Mutating a minibinder against a DUF2000 domain-containing protein

The target was a DUF2000 domain-containing protein from Actinomycetes, possibly a single domain of the full protein.

Target sequence: MPMHQSIQRSEVTPVRVVLTVKTGLPLVHAVNAATVLGASVGAAASLPLGPAGNDASGTRYPGIVTTPVPILHAPAEELTSLFRTANSDDELTVLCLTETARQARTYDDYLTTLATTNAADSNIIGLVIAGPRSKVTKLTKRLPLLGTT

Starting minibinder, 81 residues: IEETLRQLERVDLRHAGYLIDRLIEEFIEEYKGQMDDPEVSNHADDIAELEEELANGEIDQADYARDVINLFDTFRFIESQ

Computed backbone of the complex, before any changes:
């Protein structure tokens, strides 16, 4: 009788996802940034959906993402610095939304304008980082949760 | 925990040490039977790292207080999911 301890070590390190918006954005811009970056990181990091469920009356509700995504805020200088640091780390999935992207009428117009913008002049208004918990926490621990100061 | 966090909103963080100590004590008491949960043990480890940074002079008291508050806000958000 084999005594087997099948430790199925997770092939996937638990992913921490943190989304940061520029402090002081109008509500509509912050919601748009979070929506666009949330959809983007869901695809880029393959974030899992839960199963569908039913309520007590039998109504079916399709599954939604199971990963918590805390939303933080930071002033423009800190967002730019955070992006530069996180984007250089191969273990992190890093996506950003610039004011250029928000204003562009088409994605091609966005890319054209971006190609003529210096990094020092990029106006990052939102940033999402996904990766190993300890790395993401160390990068973002100075930043407050949206709704706090 | 929630009340202590609310009180911390109204104080000068350079002088918040008593409230930060109370916050950490409240966390330990509330979660003492749950230290095998990685979210709980990782939160404790994050706090311990901040305590070392303060002791080594890598951050000052105001930075320490801010970082502890942020860690707690994020921890409580994630636990509520």
């Amino acid at each position: 009788m084999p005594m087997h301890q099948s430790i199925q070590r997770s092939e996937v390190t638990p992913v921490r996802v943190v989304l940061t918006v520029k402090t002081g954005l109008p509500l509509v811009h912050a919601v748009n940034a979070a929506t666009v970056l949330g959809a983007s990181v869901g695809a880029a990091a393959s974030l899992p959906l839960g199963p569908a469920g039913n309520d007590a009356s039998g109504t079916r509700y399709p599954g939604i993402v199971t990963t918590p995504v805390p939303i933080l805020h930071a002033p423009a200088e800190e967002l730019t610095s955070l992006f530069r640091t996180a984007n250089s780390d191969d273990e992190l999935t890093v996506l950003c939304l610039t004011e250029t992207a928000r204003q562009a009428r088409t994605y091609d117009d966005y890319l054209t304008t971006l190609a003529t913008t210096n990094a020092a002049d990029s106006n990052i208004i939102g940033l999402v980082i996904a990766g190993p918990r300890s790395k993401v926490t160390k990068l973002t621990k100075r930043l407050p949760l949206l709704g706090t100061t | 925990i929630e009340e202590t966090l609310r009180q911390l909103e109204r104080v000068d963080l350079r002088h918040a040490g008593y409230l930060i100590d109370r916050l950490i004590e409240e966390f330990i008491e509330e979660y003492k039977g749950q230290m095998d949960d990685p979210e709980v043990s990782n939160h404790a480890d994050d706090i311990a790292e901040l305590e070392e940074e303060l002791a080594n002079g890598e951050i000052d008291q105001a930075d320490y207080a801010r970082d502890v508050i942020n860690l707690f806000d994020t921890f409580r958000f994630i636990e509520s999911q």

The site combined basic and nonpolar surfaces. The target's Arg16 lay on a strand and Arg133 on a helix, while its loops carried Lys141 and Arg142 along with the nonpolar Pro68, Val69, Pro70, Leu143, Pro144 and Leu145. The binder faced them mainly with helices 3 and 4.

Every structure and binding change described here was computed, not measured. Each round mutated the best design so far, called the reference, and compared the variant with it.

Round 1 tested Asp73→Arg on binder helix 4, where the aspartate rested against target Leu145. Predicted binding improved, and the variant became the reference. Arg73 kept that contact and reached target Thr148, forming a hydrogen bond. Elsewhere, binder Leu71 settled against target Lys141, while binder Asp63 and Asp67 lost their salt bridges to target Arg142. The longer side chain's added reach probably helped offset those losses.

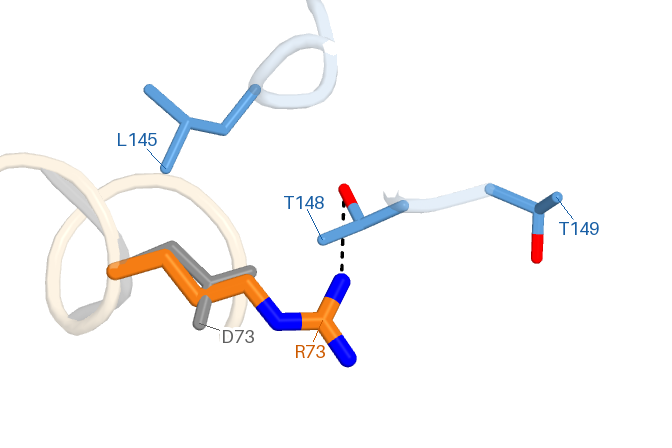
Asp73→Arg beside target Leu145, Thr148 and Thr149, with the old side chain gray, the new one orange and target residues blue. Only one of the repeated predictions is pictured each time, with dashes for its possible hydrogen bonds; the text goes by what most predictions agree on, which may be fewer bonds.

Round 2 made Asn42→Asp on helix 3, where the asparagine touched target Arg133. The variant was predicted to stick less well than the reference and was dropped. Asp42 formed a salt bridge with Arg133, but binder Asp46 lost its own and turned to target Lys141, which binder Leu50 and Glu53 no longer engaged. The added charge seems to have reshuffled the pairings at a net cost.

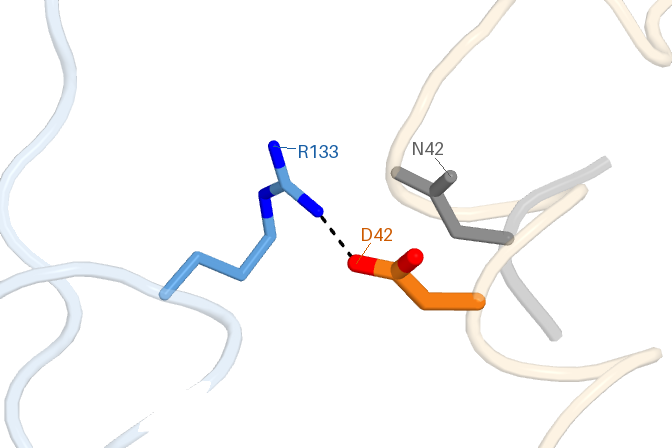
Asn42→Asp with target Arg133.

Round 3 tried Asp46→Ser, replacing the helix 3 acid that paired with target Arg133. Its modelled affinity came out far behind the reference. Ser46 found no steady partner, the binder shifted, and helix 4 lost contacts with target Lys141, Leu143 and Thr148. In this design, the salt bridge apparently helped hold the whole binder in position.

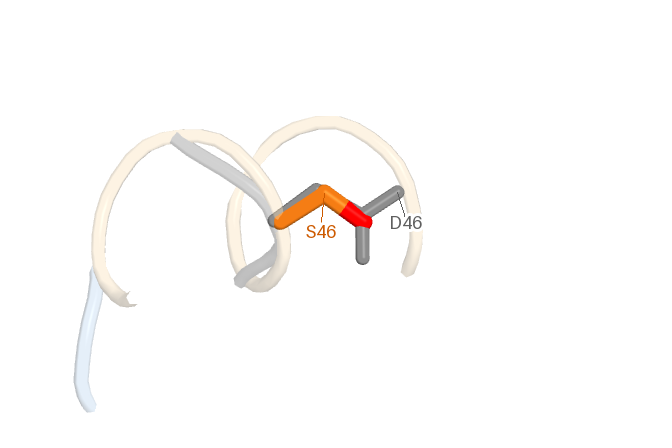
Asp46→Ser, with the old binder laid onto the new pose and no target residue close enough to draw.

Round 4 introduced Leu71→Ser on helix 4, where the leucine lay against target Lys141. This made the computed interaction much weaker, and the reference stood. Ser71 only grazed the lysine, and binder Asn70 lost its hydrogen bond to the backbone of target Leu143. Lysine has a long hydrocarbon stem, and a small polar neighbor may have left it with too little nonpolar cover in this design.

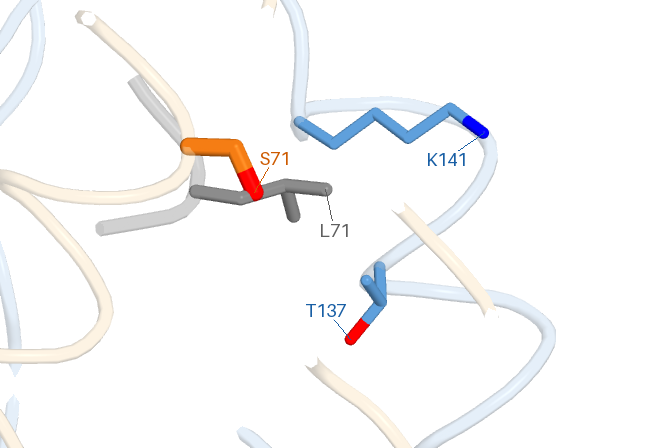
Leu71→Ser with target Thr137 and Lys141.

Round 5 tested Arg73→Tyr, where the arginine touched target Leu145 and Thr148 and hydrogen-bonded to the latter. In the model, this seemed to disfavor complex formation, so Arg73 stayed. Tyrosine touched both residues without making that bond, and the link from binder Asn70 to the target Leu143 backbone also went. A rigid ring may place its polar tip less freely than arginine does.

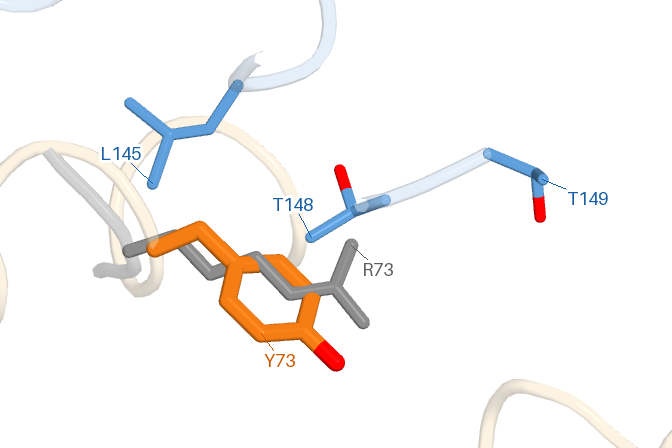
Arg73→Tyr with target Leu145, Thr148 and Thr149.

Round 6 combined Asn42→Asp + Glu49→Asp + Leu50→Phe + Phe77→Trp. On helix 3, Asn42 touched target Arg133, Glu49 had no steady partner, and Leu50 leaned on target Lys141. On helix 4, Phe77 covered target Val69 and Pro70. Predicted binding improved, and all four mutations entered the reference.

Asp42 formed a salt bridge with target Arg133, and Asp49 did so with target Lys138 and Lys141. Phe50 spanned target Lys141 and Arg142, while Trp77 extended the nonpolar contact to target Pro68 and Leu145. Binder Asp46 again switched from Arg133 to Lys141. Larger rings and rearranged charges plausibly worked together, though no single mutation can take the credit. Asn42→Asp alone had, after all, been unfavorable.

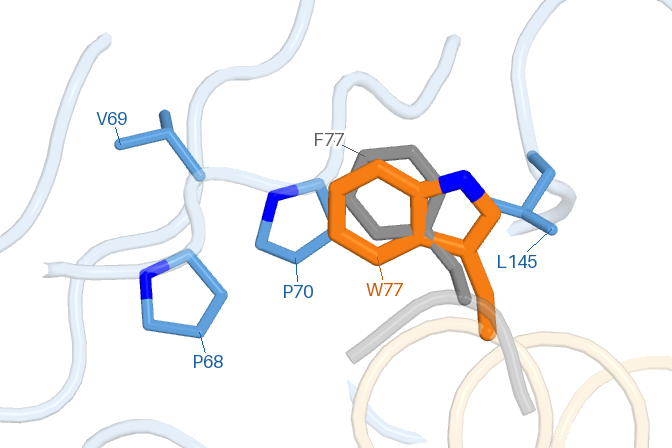
Phe77→Trp with target Pro68, Val69, Pro70 and Leu145.

Round 7 made Leu71→Ala, shortening the leucine that still lay against target Lys141. The variant was predicted to stick about as well as the reference, which kept Leu71. Like serine earlier, alanine scarcely reached the lysine. Perhaps binder Phe50 now supplied enough cover, or alanine's nonpolar, helix-favoring character mattered. Because both the substitute and its background differed, these explanations could not be separated.

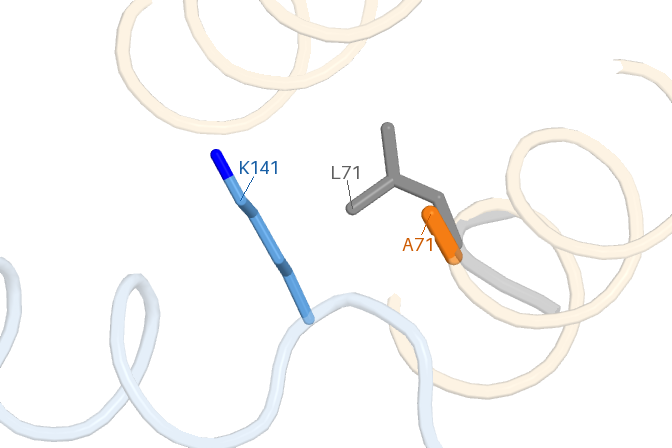
Leu71→Ala with target Lys141.

Round 8 tried Asp67→Glu on helix 4, where the aspartate touched target Arg142 and was once more salt-bridged to it. Computed affinity came out behind, and Asp67 was retained. Glutamate kept both interactions, but binder Asn70 stopped packing against target Leu143, and binder Leu71 left target Lys141. The extra methylene may have fitted awkwardly in a space suited to aspartate.

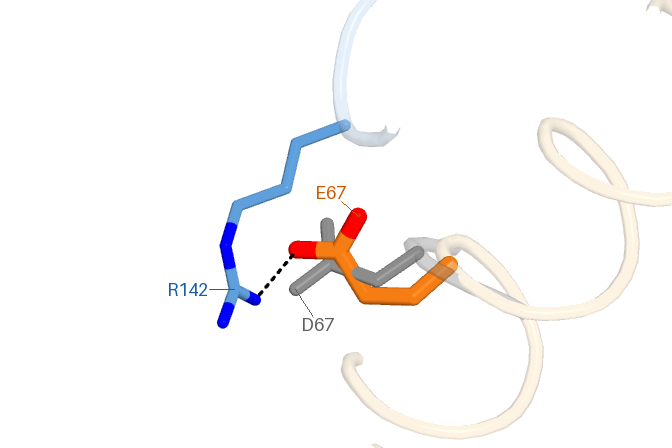
Asp67→Glu with target Arg142.

Round 9 tested Glu39→Asn on helix 3, where the glutamate formed a salt bridge with target Arg16 and touched target Arg133. The predicted interaction was neither clearly stronger nor weaker, leaving the reference unchanged. Asn39 hydrogen-bonded to Arg16, suggesting that a neutral polar partner could serve here in place of a charged one.

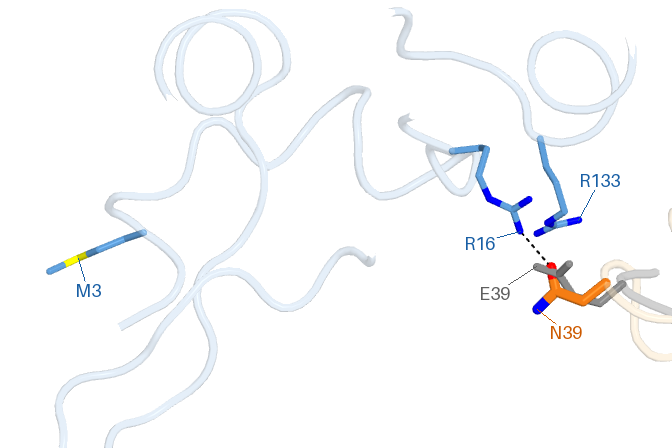
Glu39→Asn with target Met3, Arg16 and Arg133.

Round 10 combined Asp42→Ile + Ile59→Gln + Leu71→Ile + Ile78→Phe. Asp42 paired with target Arg133, and Ile59, in a loop, just brushed target Arg142. On helix 4, Leu71 met target Lys141, and Ile78 met target Arg16 and Pro70. The set seemed to strongly disfavor the modelled complex and was discarded. The binder could not be placed reliably, so no new contacts could be read. Losing the acid facing Arg133 was one plausible cause, but it was not isolated.

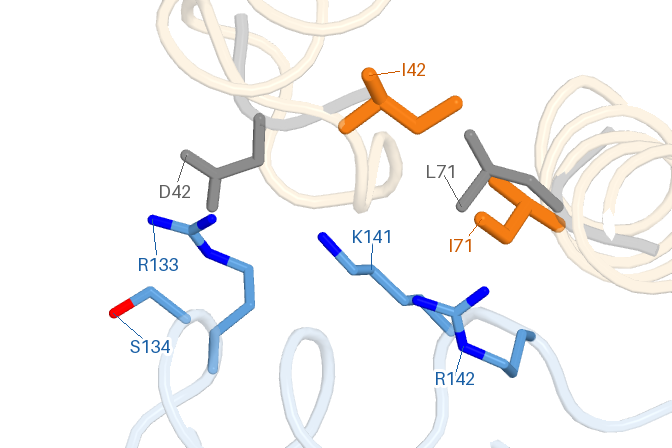
Asp42→Ile + Leu71→Ile laid onto the earlier design's pose, with target Arg133, Ser134, Lys141 and Arg142.

Round 11 returned to Asp46→Ser, with the aspartate now lying against target Lys141 in a salt bridge. Binding was predicted to improve, and Ser46 joined the reference. The serine only skimmed target Thr137 and Lys141, while binder Asp42 gained contact with target Ser134.

The same mutation had been very costly in round 3, when Asp46 was the acid holding target Arg133. Now binder Asp42 did that job and binder Asp49 served target Lys141. Asp46 had probably become redundant, and removing it may have eased repulsion among acids on the same helix face.

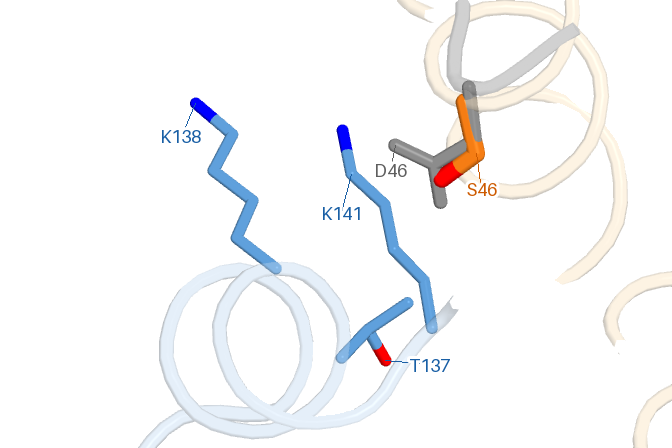
Asp46→Ser with target Thr137, Lys138 and Lys141.

Round 12 made Asp42→Glu, where the aspartate had a salt bridge to target Arg133 and a hydrogen bond to target Ser134. The variant was expected to stick about as well as the reference and was not adopted. Glu42 instead lay against both residues and hydrogen-bonded to target Thr137. The new contacts apparently made up for the old ones.

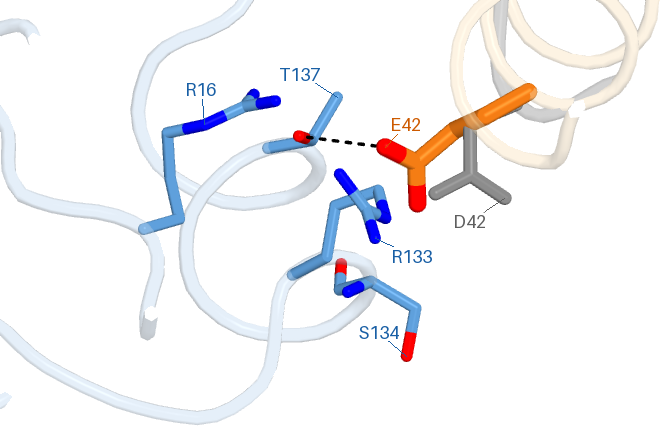
Asp42→Glu with target Arg16, Arg133, Ser134 and Thr137.

Round 13 combined Asp42→Glu + Ser46→Thr + Glu53→Ala + Arg73→Leu. Asp42 engaged target Arg133 and Ser134, and Ser46 skimmed target Thr137 and Lys141. Glu53, on helix 3, paired with target Arg142, and Arg73 touched target Thr148. Predicted affinity came out far behind, so the reference stood.

Glu42 kept the aspartate's interactions, Thr46 met Lys141, and Leu73 still touched Thr148. Ala53, however, could form no salt bridge, and binder Leu71 lost Lys141. Since Asp42→Glu alone had been tolerated, suspicion fell on the other mutations or their combination, with the lost charge at position 53 a reasonable candidate.

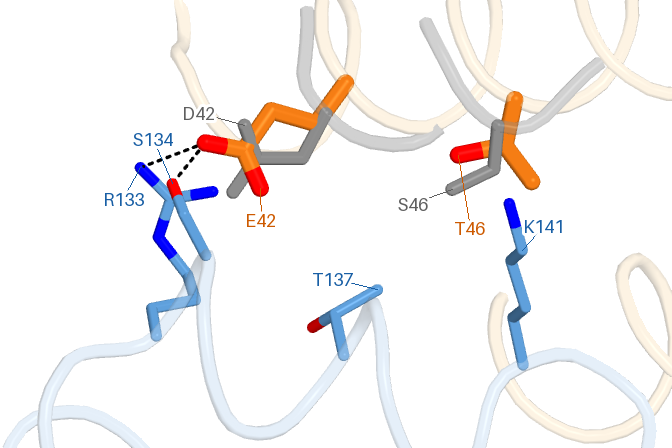
Asp42→Glu + Ser46→Thr with target Arg133, Ser134, Thr137 and Lys141.

Round 14 repeated Asp67→Glu in the Ser46 background, with the aspartate still paired to target Arg142. The computed interaction was weaker, and the mutation was left out. Glu67 kept the packing and the salt bridge, so the contacts did not explain the loss. Still, the shorter acid had now been preferred in two backgrounds.

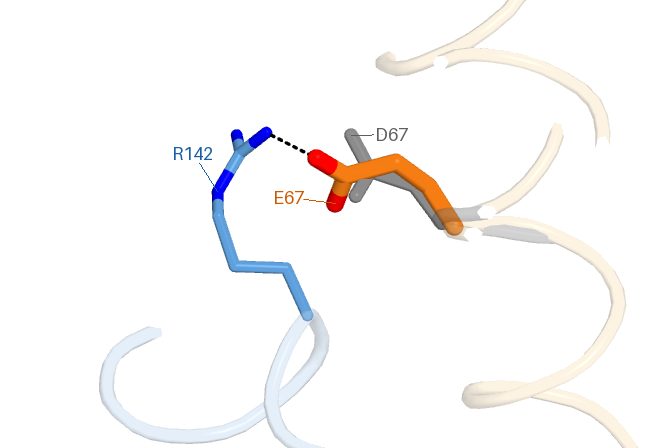
Asp67→Glu beside target Arg142.

Round 15 tested Phe50→Leu, where the ring lay across target Lys141 and Arg142. In the model, this seemed to strongly disfavor complex formation, and Phe50 stayed. Leucine reached only Lys141, binder Glu53 gained a salt bridge to that lysine, and binder Asp42 lost its hydrogen bond to target Ser134. This reversal isolated one piece of round 6, suggesting that a broad aromatic face suited the two long cationic side chains.

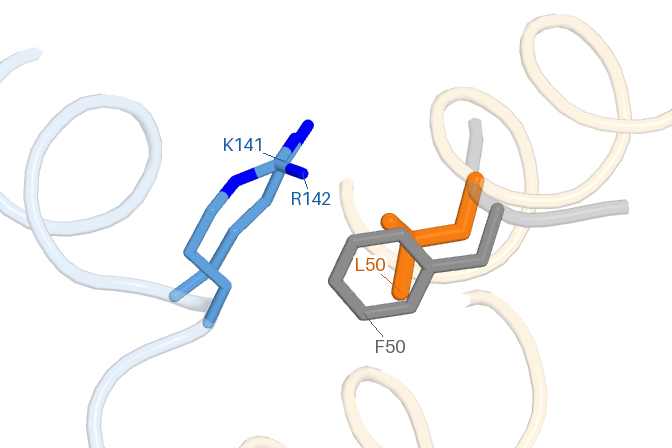
Phe50→Leu with target Lys141 and Arg142.

Round 16 made Trp77→Asp, where the tryptophan covered target Val69, Pro70 and Leu145. The variant was predicted to stick far less well and was dropped. Asp77 retained only Leu145, and the hydrogen bond between binder Asp42 and target Ser134 disappeared. A small, charged side chain probably left this nonpolar patch uncovered while being costly to pull out of water.

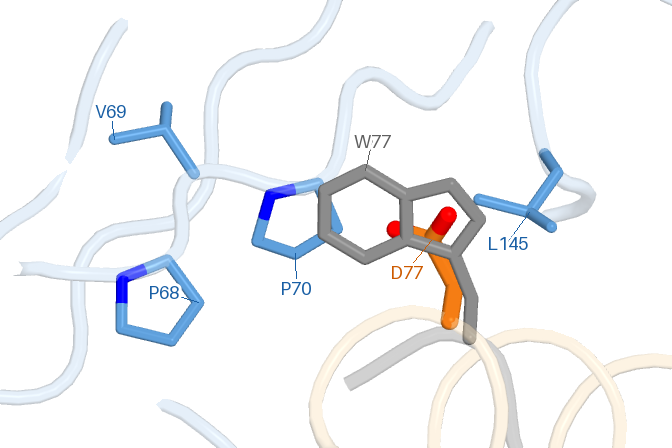
Trp77→Asp with target Pro68, Val69, Pro70 and Leu145.

Round 17 tried Asn70→Ala on helix 4, where the asparagine hydrogen-bonded to the backbone of target Arg142 and touched target Leu143 and Pro144. Modelled affinity came out about even, and the reference kept Asn70. Alanine touched only Pro144. The hydrogen bond may have offered little net gain, since its partners could otherwise bond to water.

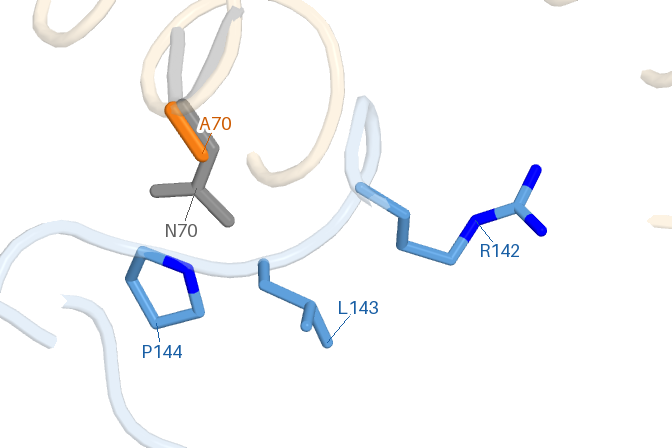
Asn70→Ala with target Arg142, Leu143 and Pro144.

Round 18 combined Pro38→Ser + Asp42→Lys + Phe50→Val + Asn70→Met. Pro38, on helix 3, touched target Arg133 and hydrogen-bonded to it through the binder backbone. Asp42 engaged target Arg133 and Ser134, Phe50 covered target Lys141 and Arg142, and Asn70 lay along target Arg142 to Pro144. Predicted binding was severely impaired, and the set was rejected. No reliable arrangement of the complex emerged. Lysine facing Arg133 and the loss of the ring at position 50 were both plausible liabilities, though their shares were unknown.

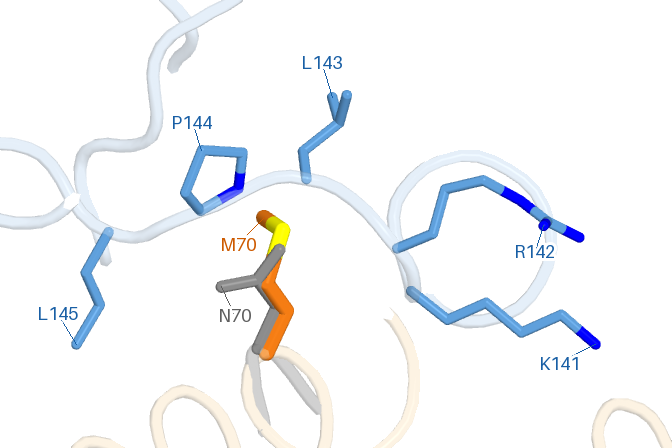
Asn70→Met laid onto the earlier design's pose, with target Lys141, Arg142, Leu143, Pro144 and Leu145.

The best design overall was the reference from round 11, carrying Asn42→Asp + Asp46→Ser + Glu49→Asp + Leu50→Phe + Asp73→Arg + Phe77→Trp. It was predicted to bind far better than the starting design, with a confidently modelled interface.

Final sequence: IEETLRQLERVDLRHAGYLIDRLIEEFIEEYKGQMDDPEVSDHADSIADFEEELANGEIDQADYARDVINLFRTFRWIESQ

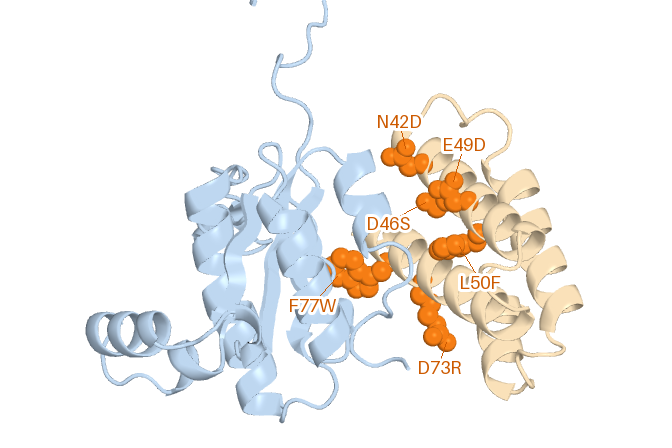
The whole final complex, with the target pale blue, the binder pale orange and side chains that differ from the start as orange spheres.

Against this target, the predictions favor well-placed acids facing the basic residues, supported by large rings. The acids are binder Asp42 or Glu42 at target Arg133, Asp49 at target Lys141, and Glu53 and the short Asp67 at target Arg142, although positions 49 and 53 were never tested alone. The rings are binder Phe50 across target Lys141 and Arg142, and Trp77 over target Val69, Pro70 and Leu145. Arginine is favored at binder position 73, near target Thr148, and serine at 46, though only in the background where other acids served Arg133 and Lys141.

The predictions tolerate asparagine at binder position 39 and alanine at 70 or 71 in the later designs. They argue against shrinking Phe50, putting a small acid at 77, lengthening Asp67, using tyrosine at 73 or, in the early background at least, serine at 71. They also suggest never leaving target Arg133 without an acidic partner, so each charge is best judged alongside its neighbors.